A helical minibinder against an intradiol ring-cleavage dioxygenase

The starting design is a 64-residue minibinder that lays its first and third helices against a surface made mostly of loops. Its target is an intradiol ring-cleavage dioxygenase from Pseudomonadota.

Target sequence: MLPTRRSLLTAFLALPTLPVAGRAAAQFLPPTPACGDEHDLTLARTAGPFYKPEAPLRHELAGDAPNGERITLAGYVLDARCRPVADSLVEIWHADETGAYDNDGFRLRGHQMTDERGRWWFATVVPALYPGRTRHYHFRVRRPGAAILTTQLFFPNEPENDRDRLYAPELLLDIRPTADGKFGRFDFVV

Starting design: MSADELTNNELQAFARRLKDLPADSGEFRRLLAQARRYARDEKDPDRKELLEGVVRLAEEKAAQ

In silico complex, binder last:
């Protein structure tokens, strides 16, 4: 018997470690707000011209913009009955702290699949304003067997919200300060 | 004529340039006229939406 082969296989079976702050924030999400009343599906918004397919599978984006203000975004993907949905695609892209999108590469772009409890998270940065738009993130979300949702998420207390035709209060992140930056919560209903 | 001749990087640089120029400059007026033409003629809905927002922002600045 070759125990070194089993030892090597065991060593390679270790799950990749995720940064503690981002993963911990997703693990301790408060229960989904009551969806006991009929709950509307998350509003769709346009992708804009800078979407790129095939963004890498990753949670950690903030290293792409070291001068950006840190933020963790997290939430659930829920069905129309507010039940968490595992194995749902969640994809993000956004401008950096100067307001620029990376059209040549994948800076500040990523995707993941929700875990068995329907949770998602990204560790990223707060985007600057893009000309003609309020502060926002782009998202694409798809639960298994469904059509894709393309939408945008917005920041509260932005003066430009009133001047952006794509803004909707239903698409606001719930933003809270943290020791290391900010935390933003949003649950997609798809 | 249409924004088909601009890459996405060129479109992004154009939007930034127009935002940064003083509203009373000749270059601002020329680029705003160009942005209006681009927005009018652009066939891609996402690029058109971006261009329309850029035009609106620039027109608000010019009206100050």
């Amino acid at each position: 018997m070759l125990p070194t082969r089993r030892s090597l296989l065991t060593a390679f079976l270790a799950l990749p470690t995720l940064p503690v702050a981002g993963r911990a924030a997703a693990q301790f999400l408060p229960p989904t707000p009551a969806c006991g009343d009929e709950h509307d599906l998350t509003l769709a918004r346009t992708a804009g011209p800078f979407y790129k397919p095939e963004a890498p599978l990753r949670h950690e984006l903030a290293g792409d913009a070291p001068n950006g203000e840190r933020i963790t975004l997290a939430g659930y993907v829920l069905d129309a009955r507010c039940r968490p949905v595992a194995d749902s695609l969640v994809e993000i892209w956004h401008a950096d702290e100067t307001g620029a999108y990376d059209n040549d590469g994948f800076r500040l772009r990523g995707h993941q699949m929700t875990d068995e409890r329907g949770r998602w998270w990204f560790a990223t940065v707060v985007p600057a304003l893009y000309p003609g738009r309020t502060r926002h993130y782009h998202f694409r979300v798809r639960r298994p067997g469904a059509a894709i949702l393309t939408t945008q998420l917005f920041f509260p207390n932005e003066p430009e919200n009133d001047r952006d035709r794509l803004y909707a209060p239903e698409l606001l992140l719930d933003i809270r300060p943290t020791a290391d930056g900010k935390f933003g919560r949003f649950d997609f209903v798809v | 004529m249409s924004a088909d001749e601009l890459t996405n990087n060129e479109l992004q640089a154009f939007a930034r340039r127009l935002k940064d120029l003083p509203a009373d400059s000749g270059e601002f007026r020329r680029l705003l006229a160009q942005a209006r033409r681009y927005a009018r003629d652009e066939k891609d809905p996402d690029r058109k939406e971006l261009l329309e927002g850029v035009v609106r922002l620039a027109e608000e600045k010019a009206a100050q």

On binder helix 1, Asn8, Asn9 and Gln12 hydrogen-bond to the target. On helix 3, Leu50 rests against the target's Pro49, Phe50 and Tyr130, while binder Glu60 forms a salt bridge with target Arg163. All structures and binding effects here come from computation, not measurement. Each mutant is built on and compared with the template, the best design so far, and every swap is in the binder.

What happens with Gly53Ala and Leu57Trp together, given that Gly53 grazes target Gly132 and Leu57, also on helix 3, lies against target Pro131 and Gly132? The pair is computed to be neutral and is not kept. Ala53 now meets Gly132, and Trp57 covers the same residues as leucine. Binder Leu11 gains contacts while binder Asp46 loses a hydrogen bond, so gains and losses may cancel.

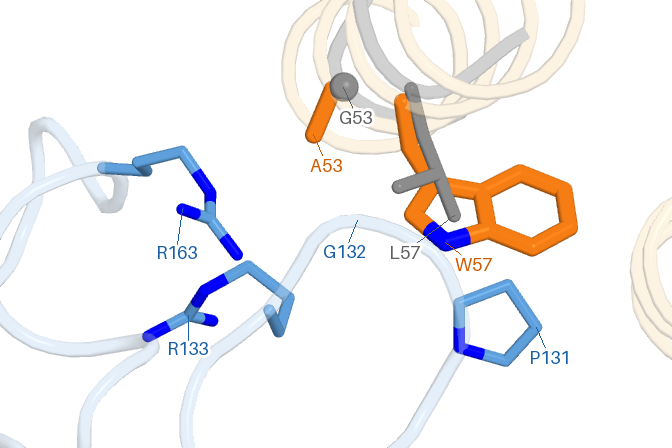
Leu57Trp and Gly53Ala, with old side chains gray, new ones orange, and target Pro131, Gly132, Arg133 and Arg163 blue. These views use one predicted model apiece and draw its polar contacts as dashes; the text goes by what most predictions agree on, which may be fewer bonds.

Arg16, on helix 1, hydrogen-bonds to the backbone of target Thr98. How does Arg16Gln fare? Its computed effect is negligible, and the template stays. Glutamine only brushes target Thr98 and Pro131, suggesting that the original bond contributes little.

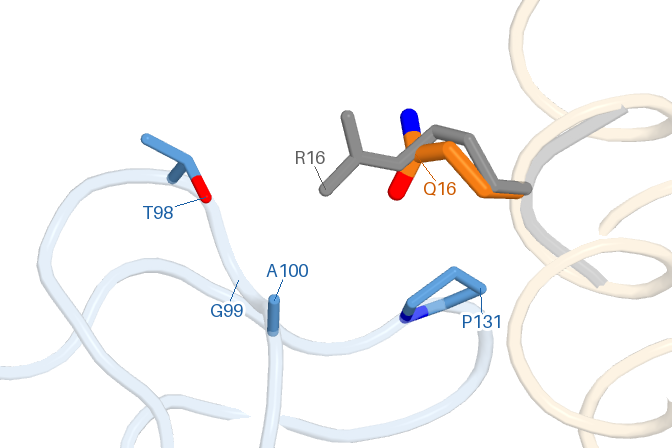
Arg16Gln beside target Thr98, Gly99, Ala100 and Pro131.

What does Asn9Leu do on helix 1, where asparagine hydrogen-bonds to target Asn103 and Asp104? This swap is computed to be strongly unfavorable. The mutant cannot be placed reliably on the target, so its contacts are unknown. Leucine's side chain cannot form hydrogen bonds, which probably removes an anchor.

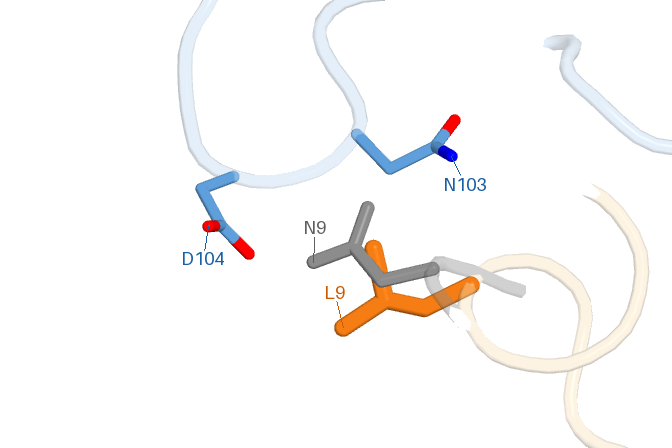
Asn9Leu with target Asn103 and Asp104.

Ala15, on helix 1, touches target Pro131. What follows from Ala15Val? The mutant is computed to be favorable and becomes the template. Valine touches the same proline, and its larger nonpolar side chain probably covers the ring more fully.

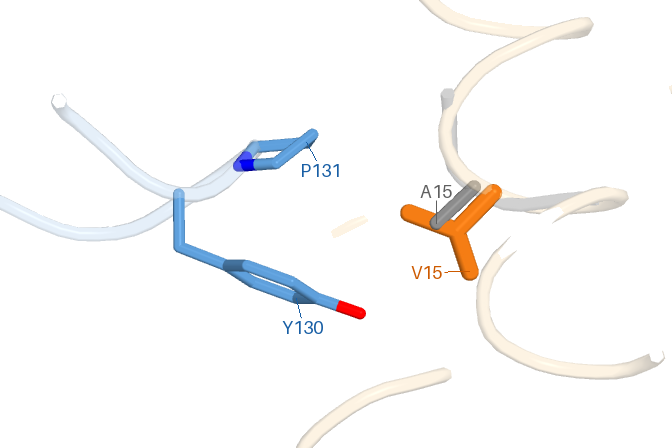
Ala15Val near target Tyr130 and Pro131.

In this template, Leu57 only skims target Pro131, Gly132 and Arg163. What about Leu57Trp alone? It is computed to be favorable, so Trp57 joins Val15 in the template. The broad indole settles against Pro131 and Gly132, plausibly filling space that leucine leaves open, and binder Val15 now reaches target Tyr130. The earlier neutral mutant carried Ala53 and lacked Val15, and either difference could explain the contrast.

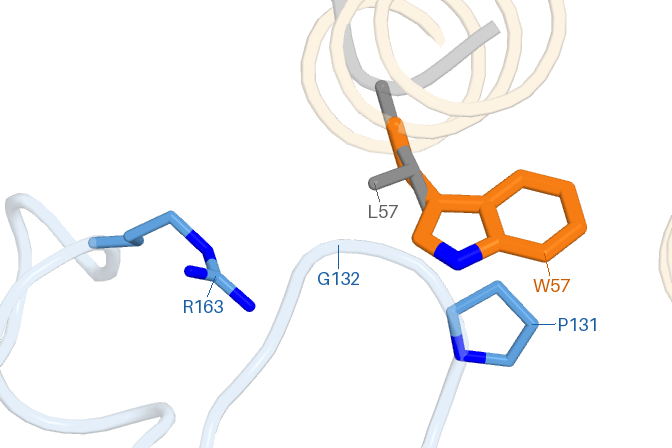
Leu57Trp with target Pro131, Gly132 and Arg163.

How does Leu50Phe fare, replacing the helix 3 leucine that sits against target Pro49, Phe50 and Tyr130? The computed effect is unfavorable. Phenylalanine keeps those partners, but binder Asp46 loses target Pro49, and binder Glu49 loses its hold on target Thr46. The ring may be bulky enough to displace this part of the helix.

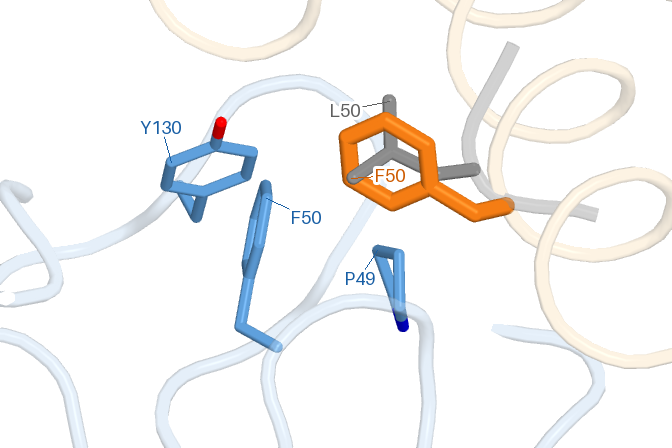
Leu50Phe among target Pro49, Phe50 and Tyr130.

Asn8, on helix 1, hydrogen-bonds to the backbone of target Pro49 and touches target Phe50. What comes of Asn8Pro? It is computed to be unfavorable. Proline contacts target Phe50 and Asn103 but cannot donate the hydrogen bond. That loss is a likely cause, and proline may also strain the helix.

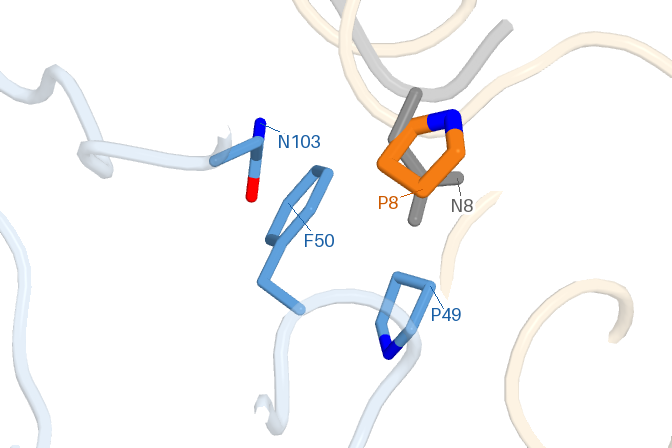
Asn8Pro beside target Pro49, Phe50 and Asn103.

Neither Tyr38 on helix 2 nor Lys61 on helix 3 has lasting contact with the target. What do Tyr38Trp and Lys61Arg do together? The pair is computed to be neutral and is left behind. The new side chains do not engage the target either, which probably explains the result.

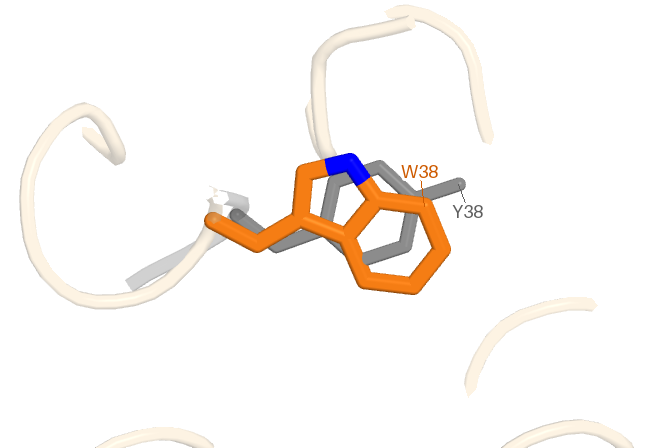
Tyr38Trp, with no target residue near enough to draw.

Gln12, on helix 1, lies against target Ala100 and Tyr101 and hydrogen-bonds to the latter's backbone. What is the effect of Gln12Asp? The swap is computed to be unfavorable. Aspartate still bonds to that backbone and adds a bond to target Tyr130, but its packing shifts to target Phe50. Binder Asn9 and Glu49 also lose their bonds to target Asn103 and Thr46, respectively. The shorter, charged side chain may gain its contacts at the expense of the wider fit.

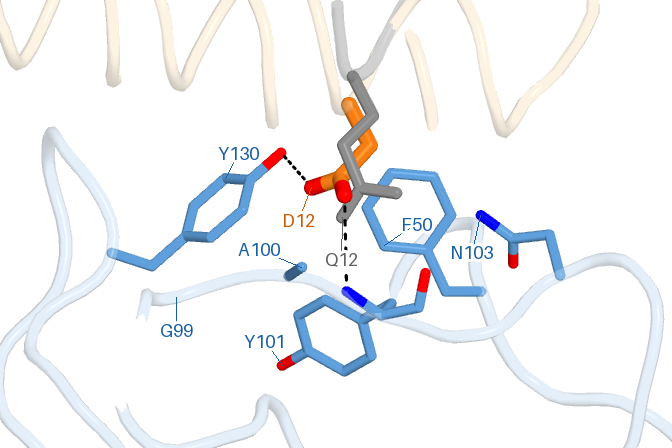
Gln12Asp with target Phe50, Ala100, Tyr101 and Tyr130.

On helix 3, Asp46 rests on target Gly48 and Pro49, while Glu49 hydrogen-bonds to target Thr46 and touches both it and target Leu166. How do Asp46Gln and Glu49Gln fare together? They are computed to be unfavorable. Gln46 adds hydrogen bonds to the backbone of target Ala47 and Gly48, but Gln49 hardly reaches its former partners. The loss at position 49 may outweigh the gain, though the pair cannot settle which swap is responsible.

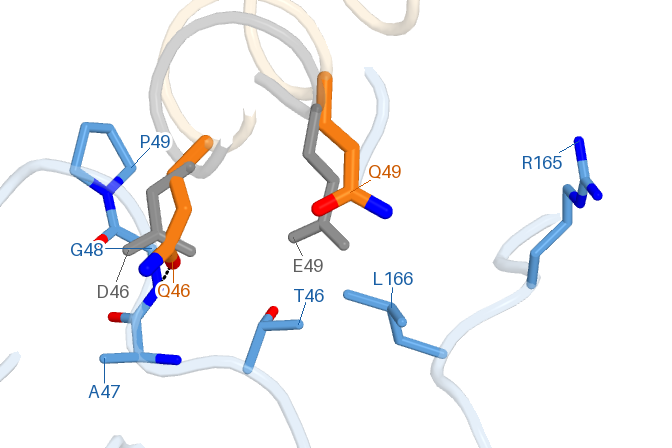
Asp46Gln and Glu49Gln near target Thr46, Ala47, Gly48, Pro49 and Leu166.

What about Asp46Val, replacing that same aspartate against target Gly48 and Pro49? Here the computed effect is strongly unfavorable. Valine retains both contacts, yet binder Arg47 parts from Pro49, and binder Glu49 from target Thr46. A branched, nonpolar residue may sit poorly beside this exposed backbone, though the contacts do not fully explain so large a penalty.

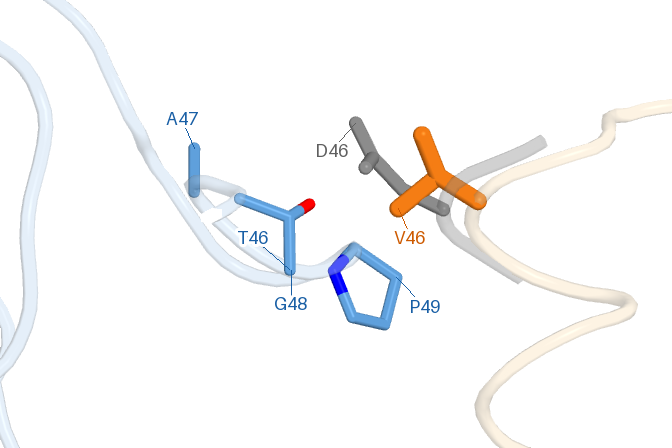
Asp46Val beside target Thr46, Ala47, Gly48 and Pro49.

Binder Leu50 still meets target Pro49, Phe50 and Tyr130. What does Leu50His do? This mutant is computed to be unfavorable. Histidine hydrogen-bonds to Tyr130 but gives up Phe50, and binder Asp46 and Glu49 lose some packing. As with phenylalanine, a ring seems to fit poorly here.

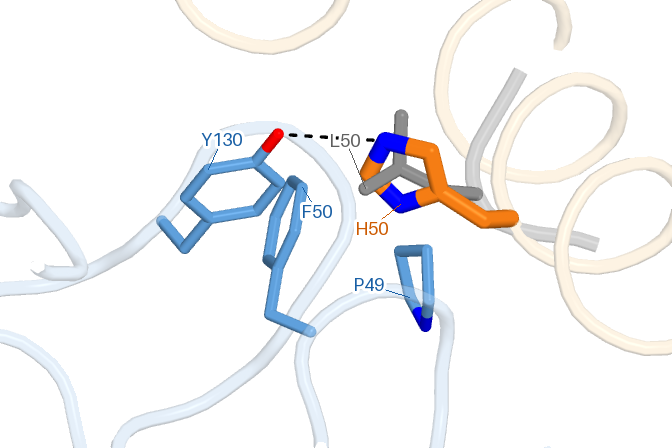
Leu50His among target Pro49, Phe50 and Tyr130.

How does Asn9Tyr fare, replacing the asparagine bonded to target Asn103 and Asp104? It is computed to be unfavorable by a wide margin. Tyrosine makes only glancing contact with them, and binder Trp57 slips off target Gly132. Together with the leucine mutant, this suggests that the site needs a compact polar group.

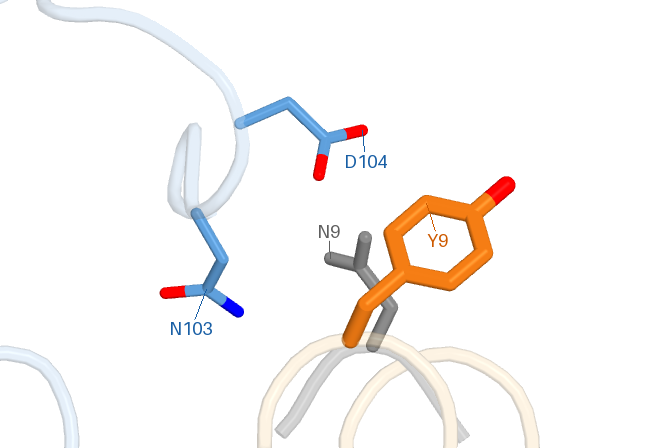
Asn9Tyr with target Asn103 and Asp104.

Glu42 sits in a binder loop without stable target contact, and Leu50 touches target Pro49, Phe50 and Tyr130. What results from Glu42Ser with Leu50Asn? The pair is computed to be favorable, and both swaps enter the template. Ser42 makes no lasting contact. Asn50 lies against Pro49 and Tyr130 and hydrogen-bonds to the tyrosine, while binder Leu11 picks up Pro49 and Phe50. Histidine also bonds to Tyr130, so that bond alone is no explanation. The smaller asparagine may supply it without disturbing binder Glu49, but neither swap is tested alone, so the credit stays with the pair.

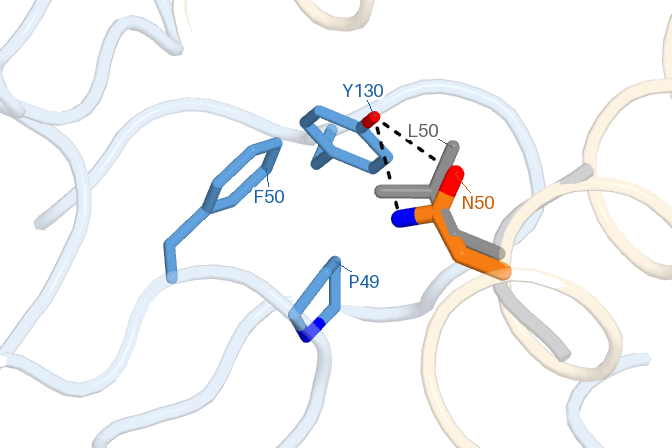
Leu50Asn among target Pro49, Phe50 and Tyr130.

Binder Gln12 now touches target Phe50, Ala100 and Tyr101 and keeps its bond to the Tyr101 backbone. What does Gln12Val do? The computed result is unfavorable, leaving the template unchanged. Valine retains only Phe50. Like aspartate, it is probably too short to lie along Ala100 and Tyr101, and it also forfeits the hydrogen bond.

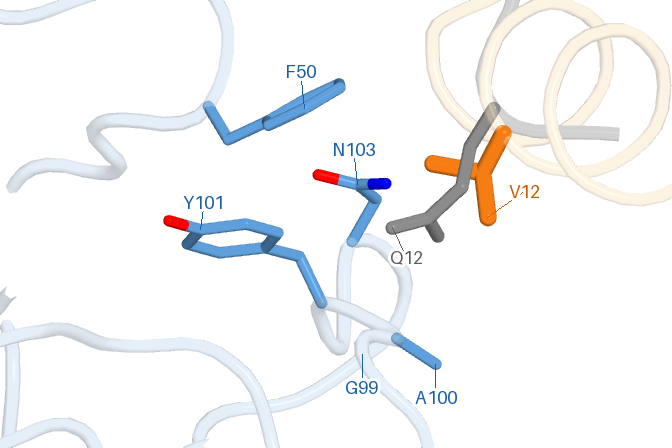
Gln12Val near target Phe50, Ala100 and Tyr101.

The best design overall carries Ala15Val, Glu42Ser, Leu50Asn and Leu57Trp. It is computed to be far more favorable than the start, and its interface is predicted with confidence.

Final design: MSADELTNNELQAFVRRLKDLPADSGEFRRLLAQARRYARDSKDPDRKENLEGVVRWAEEKAAQ

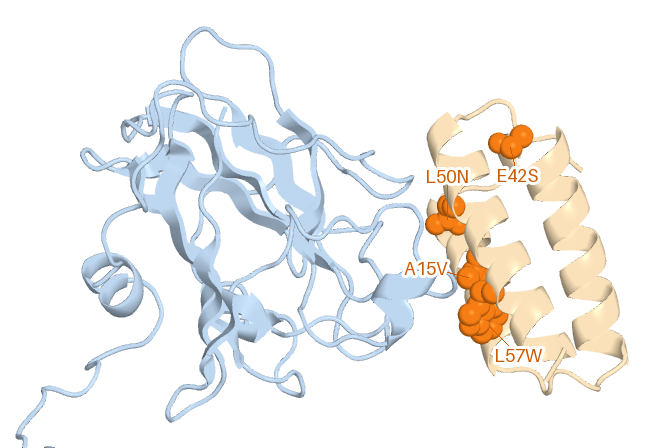
The final complex, with the target pale blue, the binder pale orange and the side chains that differ from the start as orange spheres.

Against this target, the predictions favor polar amides on binder helix 1: Asn9 above all, for target Asn103 and Asp104, then Asn8 and Gln12 for the target backbone at Pro49 and Tyr101. They also favor fuller nonpolar cover around target Pro131, supplied by binder Val15 and Trp57.

On helix 3, the predictions support keeping Asp46 beside target Gly48 and Glu49 bonded to target Thr46. Binder position 50 appears to suit a compact side chain, with asparagine doing best when accompanied by Ser42. The swaps to avoid are rings at 50, leucine or tyrosine at 9, proline at 8, shorter side chains at 12 and valine at 46. An added hydrogen bond is no guarantee of better predicted binding, especially when existing contacts are lost along with it.